A nanobody against a bacterial ASCH domain-containing protein

The surface covered by the nanobody lay where helices, short stretches of strand and loops of a bacterial ASCH domain-containing protein came together. It mixed aliphatic and aromatic side chains with charged ones and with loop backbone available for hydrogen bonding.

The target's sequence was MQNYPEKTCSIDRLVTHTKLVEAALAGKKTQQRRNGVYGYPNEEFELEGVTFVITDLKQERLGDMTDVEAQAEGYPTLAMYKDLILRMHAGMKWDDDGVAWVHSFAIK

The starting nanobody, which could not be placed reliably on it, was EVQLVESGGGLVQAGESLRLSCAASGSISRFRKVGWYRQPPGKQREGVAAIERDGSIEYAESVKGRFAISKANAKNTVYLQMNSLRPEDTAVYYCKVGRSFFAYWGQGTQVTVSS

Computed backbone of the complex, before any changes:
């Protein structure tokens, strides 16, 4: 079993925004990036009564994201992903050197 | 919004020391990572030193043993003590405070080391 750091938040907080929950239920959103670990592989969580399972957990450099990674987050393009997240962090710039924990998941 | 202002740069001779300061307009204790970057003339910006939220410190190999990063949360200030300076340390030095996906950057302060 690979050693992961301690969680920084509950798995129940992994996907909380209503439209992202809708995207996950529709099968469009398959990943959620967070600054720390919220859940380990094989852990389960529920969205609107539907059970999901974490299928993979890894770190990825933010500067390596493309439209493919943005689509897995539930956004059509990387530009849209950055723009919507930037609105929550006024005055900050996207940090290509940042590293995120990528939680991959699927409906159980 | 947090604004960052660097100071302490200047022109020095090789072997001398400088201390850079980065004053923040707001609390820095809540940021996951605080640090210093530099951009040498005609080169890409590179990391120099950083403090993670858990207190761990990282240095670029080229500055290890010569530079020391510190912070004073009560003063919302990050410092970079630069000892035994070399001409290759010549760069614009930038303060950065970051939180996961996003960062604030300062405007930069010029450090020039002559031989």

Residues were numbered sequentially along each chain, not by an antibody scheme. All structures and changes in binding came from a model's assessment of each variant's interface, and none was measured.

When introduced into the starting binder, Gly98Lys + Phe101Leu was predicted to impair binding. Both swaps lay in CDR3, the third binding loop. Neither parent nor candidate had a trustworthy placement, so no contacts could explain the decline, and the starting design remained the best so far.

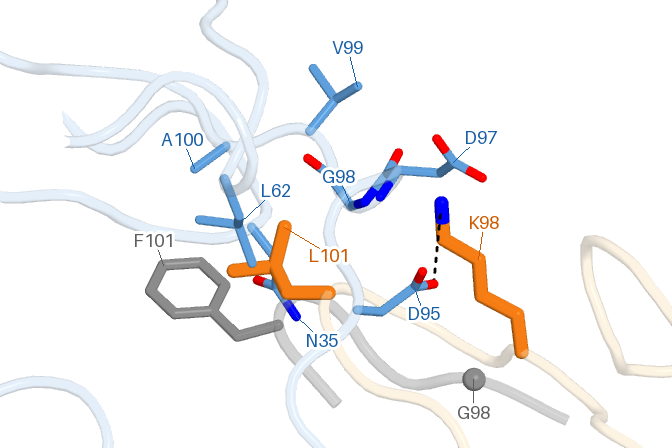
Gly98Lys + Phe101Leu near target Asn35, Leu62 and Asp95, with old side chains gray, new ones orange and target residues blue. In every panel, a dashed line is a polar contact in that particular model; only those that persist from model to model count as bonds in the text.

With Gly98Ser alone, the binder's engagement was expected to be enhanced. A credible pose now emerged, in which Ser98 only grazed target Asp95. So light a contact suggested that serine might have helped mainly by restraining a loop that glycine left flexible. This became the best design so far.

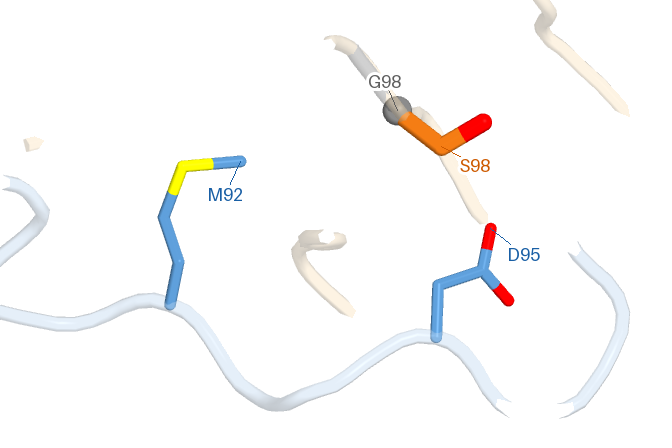
Gly98Ser with target Met92 and Asp95.

Variant Lys96Ser + Phe101Val had lower predicted affinity than that design. Binder Lys96 had formed a salt bridge with target Asp95. Binder Phe101 had nestled among target Arg33, Arg34, Leu62, Trp94 and Ala100, its backbone hydrogen-bonded to that of Asp95. Removing the charge, shrinking the ring to a short branch, or both might explain why the pose became uncertain. The pair was dropped.

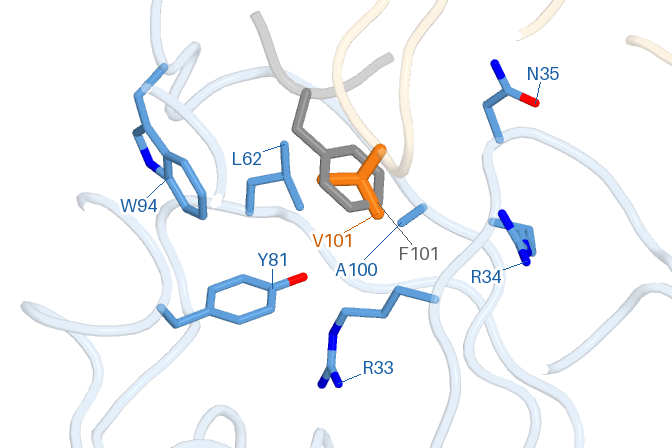
Phe101Val with target Arg33, Arg34, Leu62 and Trp94.

Introducing Ser98Thr + Phe101Tyr greatly impaired modelled binding. The additions were small, a methyl group on the residue beside target Asp95 and a hydroxyl on the enclosed ring, yet no dependable pose remained. Either could have crowded its surroundings, and neither was kept.

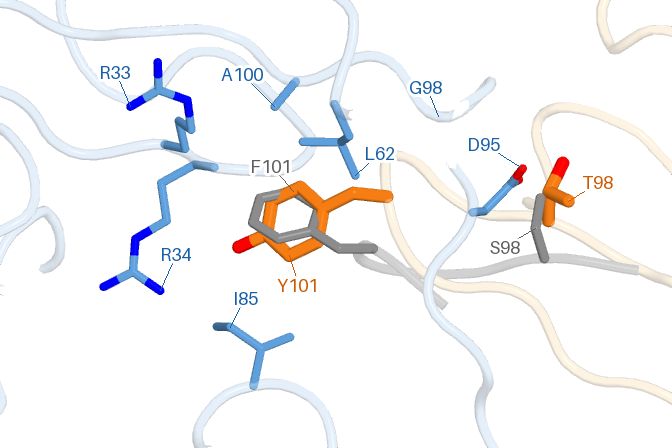
Ser98Thr + Phe101Tyr with target Arg33, Leu62, Asp95 and Ala100.

On taking on Phe101Leu + Phe102Arg, the binder was predicted to engage far less well. Its Phe102 had rested against target Ile85, Leu86, His89, Met92, Lys93 and Trp94. The candidate gave up neighboring rings and brought a charge to a largely nonpolar patch, which plausibly accounted for its unresolved placement. It was set aside.

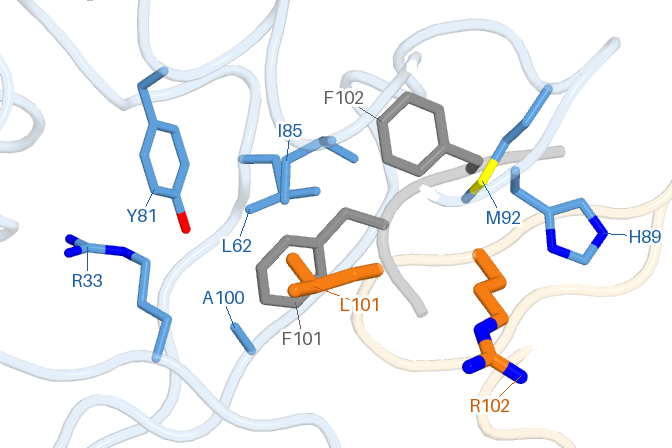
Phe101Leu + Phe102Arg with target Leu62, Ile85, His89 and Met92.

Variant Phe102Tyr had about the same computed affinity as the best design so far. Tyrosine still touched target Ile85, His89 and Met92 and added a hydrogen bond to His89, but lost Leu86, Lys93 and Trp94. The polar gain may have offset the lost packing, and phenylalanine stayed.

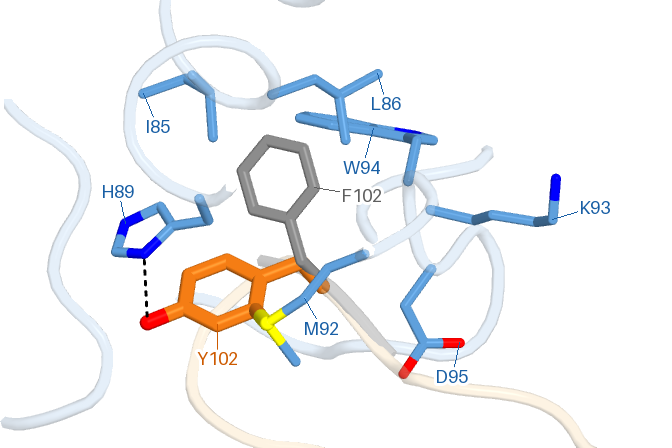
Phe102Tyr with target Ile85, Leu86, His89, Met92 and Trp94.

In the same binder, Ser98Val + Phe101Tyr was predicted to weaken binding. Valine removed the hydroxyl near target Asp95, while tyrosine again added one to the enclosed ring, and the pose was again indeterminate. Suspicion fell on the recurring tyrosine, but both its partners were branched residues at position 98, which could also have been responsible. The pair was discarded.

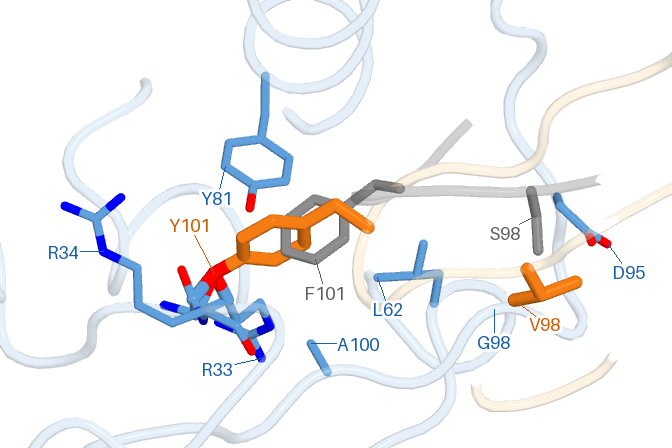
Ser98Val + Phe101Tyr with target Arg33, Arg34, Leu62 and Asp95.

With Arg99Leu + Phe101Asp, engagement was expected to be severely impaired. Binder Arg99 had only brushed target Met92, whereas Phe101 had been extensively surrounded. A carboxylate is costly to strip of water and bury beside leucine and tryptophan, so aspartate seemed the likelier reason that no firm placement was found. The candidate went no further.

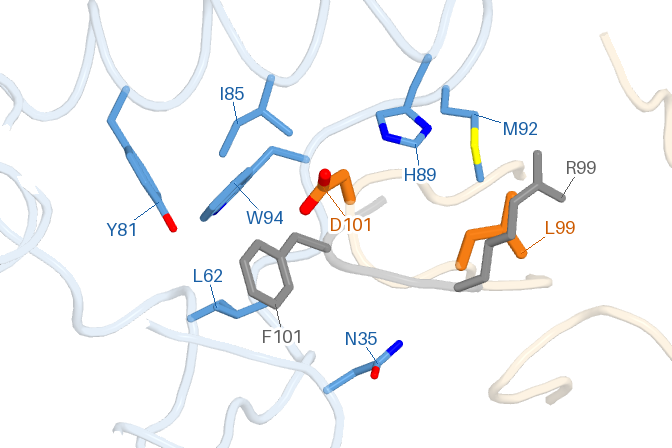
Arg99Leu + Phe101Asp, laid onto the earlier design's pose, with target Leu62, Met92 and Trp94.

Variant Lys96Leu + Arg99Lys showed lower predicted affinity and was not retained. Lysine preserved the charge at binder position 99, near target Met92, but leucine at 96 could not form the salt bridge to target Asp95. That loss was the more obvious, though unproven, cause of the uncertain pose.

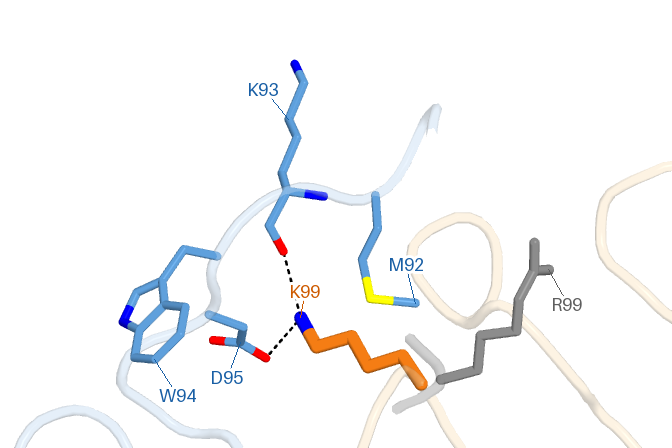
Arg99Lys with target Met92, Lys93, Trp94 and Asp95.

When introduced together, Arg99Leu + Ser100Thr improved modelled binding. Leu99 settled against target Met92, a natural nonpolar partner that arginine had scarcely reached. Thr100 lay against target Asn35 and Ala100, where serine had only skimmed Asn35 and His89. Closer packing at either position may have outweighed a lost contact between binder Phe101 and target Arg34. The candidate became the best design so far.

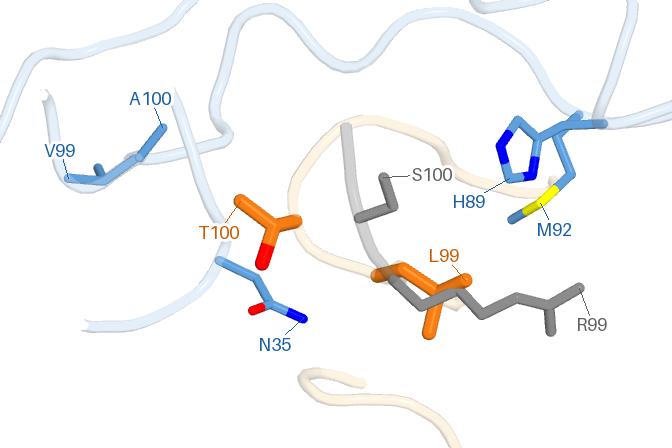
Arg99Leu + Ser100Thr with target Asn35, His89, Met92 and Ala100.

If the binder then took on Asp54Ser, its engagement was predicted to be preserved. Neither residue at this CDR2 position made lasting contact with the target, so the charge apparently mattered little. Aspartate was retained.

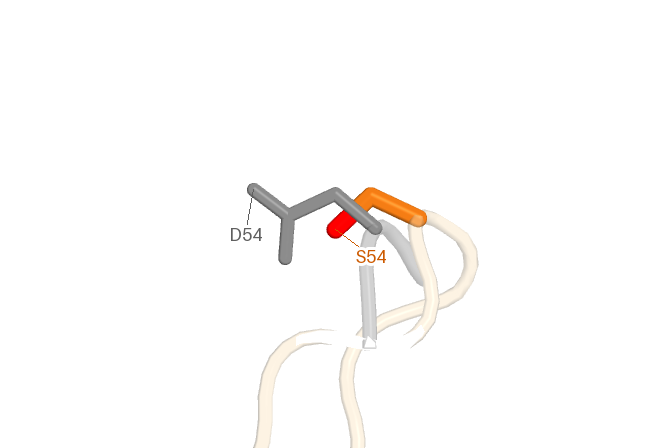
Asp54Ser, with no target residue close enough to be drawn.

Variant Ile57Leu + Phe102Val had much higher predicted affinity than the best design so far. Binder position 57, in CDR2, stayed clear of the target before and after. Val102 kept target His89 and Met92, gained Lys93, and relinquished Ile85, Leu86 and Trp94. Meanwhile binder Phe101 regained target Arg34 and reached Ile85, and binder Ser98 formed a hydrogen bond with target Asp95, although binder Thr100 lost target Ala100. The smaller valine may have let the loop seat better, but a contribution from Leu57 could not be excluded. Both swaps were carried forward.

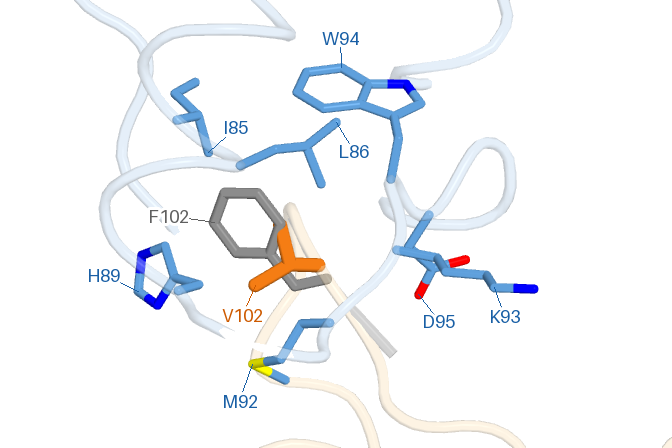
Phe102Val with target Ile85, His89, Met92, Lys93 and Trp94.

Introduced into this new binder, Arg30Ile had little effect on computed binding. This CDR1 position had no persistent target partner as either a charged or a nonpolar residue, and the swap was not adopted.

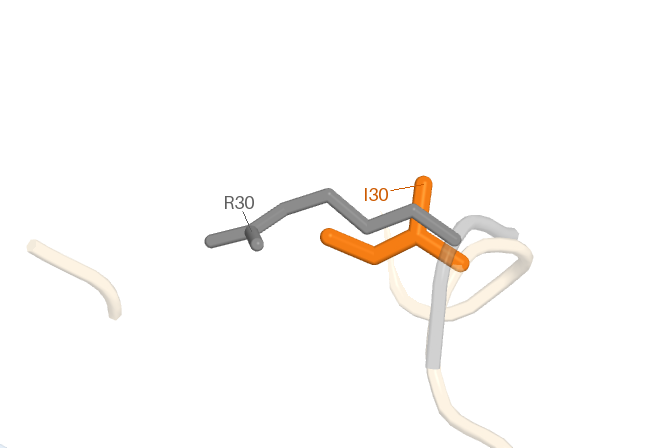
Arg30Ile, with no target residue near enough to be shown.

With Phe31Val + Leu99Phe, engagement was expected to fall sharply. Binder Phe31, in CDR1, had lightly touched target Met92, and valine lost that contact. Phe99 still met Met92 as leucine had, but the hydrogen bond from binder Arg32 to the backbone of target Asn35 disappeared. The redistributed bulk may have shifted CDR1, though these modest changes did not fully explain so large a decline. Both swaps were left behind.

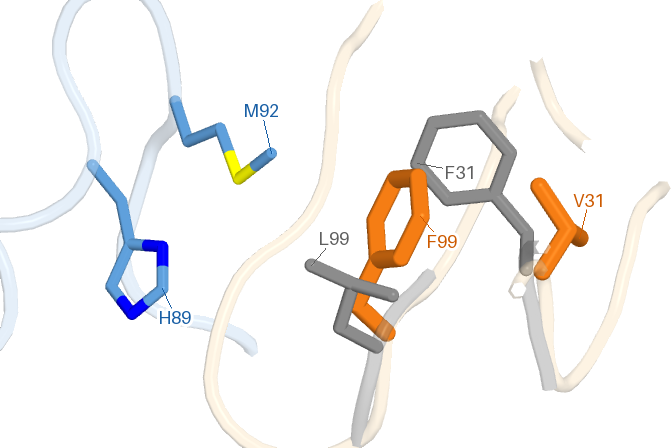
Phe31Val + Leu99Phe with target His89 and Met92.

Variant Tyr104Arg was similar in predicted affinity to the best design so far. Tyrosine, in CDR3, had hydrogen-bonded to the backbone of target Ala90 and lain against Gly91 and Met92. Arginine bonded to the Gly91 backbone instead and kept Met92, against which binder Phe31 now also pressed. One long hydrogen-bond donor seemed able to stand in for another, and tyrosine stayed.

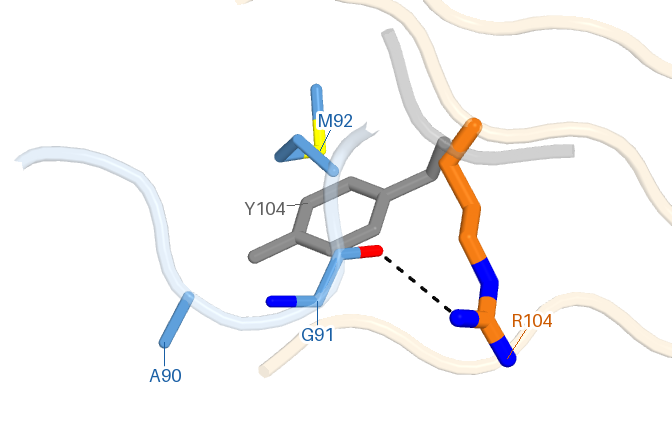
Tyr104Arg with target Ala90, Gly91 and Met92.

When introduced into the binder, Phe101Arg + Ala103Gly was predicted to impair binding greatly, and the pose lost its definition. Arginine put a positive charge in the ring's place, beside target Arg33 and Arg34. Binder Ala103 had touched target Asp95 and shared a backbone hydrogen bond with target Lys93, a pairing that flexible glycine might have loosened. Neither swap was kept.

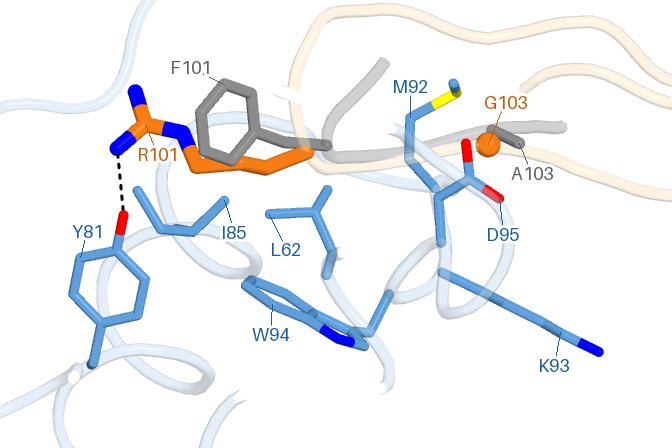
Phe101Arg + Ala103Gly with target Leu62, Ile85, Lys93, Trp94 and Asp95.

The best design overall carried Ile57Leu + Gly98Ser + Arg99Leu + Ser100Thr + Phe102Val. Its predicted binding was far better than the starting design's, although its interface was modelled with only moderate confidence.

Its sequence was EVQLVESGGGLVQAGESLRLSCAASGSISRFRKVGWYRQPPGKQREGVAAIERDGSLEYAESVKGRFAISKANAKNTVYLQMNSLRPEDTAVYYCKVSLTFVAYWGQGTQVTVSS

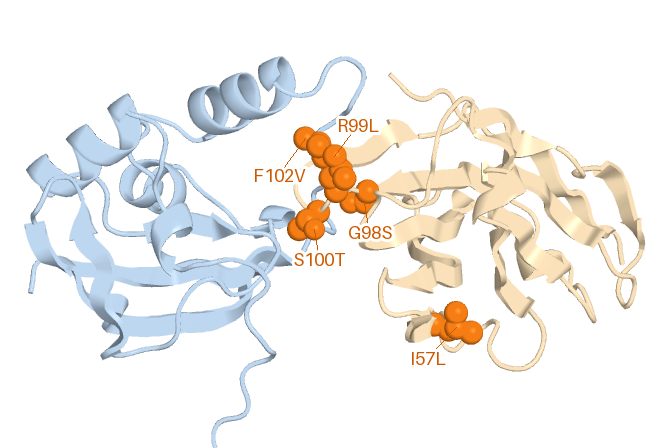
The final complex, with the target pale blue, the binder pale orange and the side chains that differed from the start as orange spheres.

The predictions favored a CDR3 laid along the target loop from His89 to Asp97, with binder positions 101 and 103 hydrogen-bonded, backbone to backbone, to target Asp95 and Lys93. At its center they favored binder Phe101, among target Arg33, Arg34, Leu62, Ile85, Trp94 and Ala100, and a positive charge at binder position 96, where lysine paired with target Asp95 and Asp97. Every candidate that replaced either residue fared worse, although each also carried another swap.

Around that core, the favored binder had a small hydroxyl side chain at 98 for target Asp95, leucine at 99 for target Met92, threonine at 100 for target Asn35, and a compact nonpolar residue at 102 for target His89 and Met92. Tyrosine or arginine served at binder position 104, binder Arg32 bonded to the backbone of target Asn35, and the swaps tried alone at 30 and 54 made little difference. The predictions argued against charge at binder positions 101 and 102, branched residues at 98, a bulkier 99 with a smaller 31, and glycine at 103, all on the evidence of paired swaps.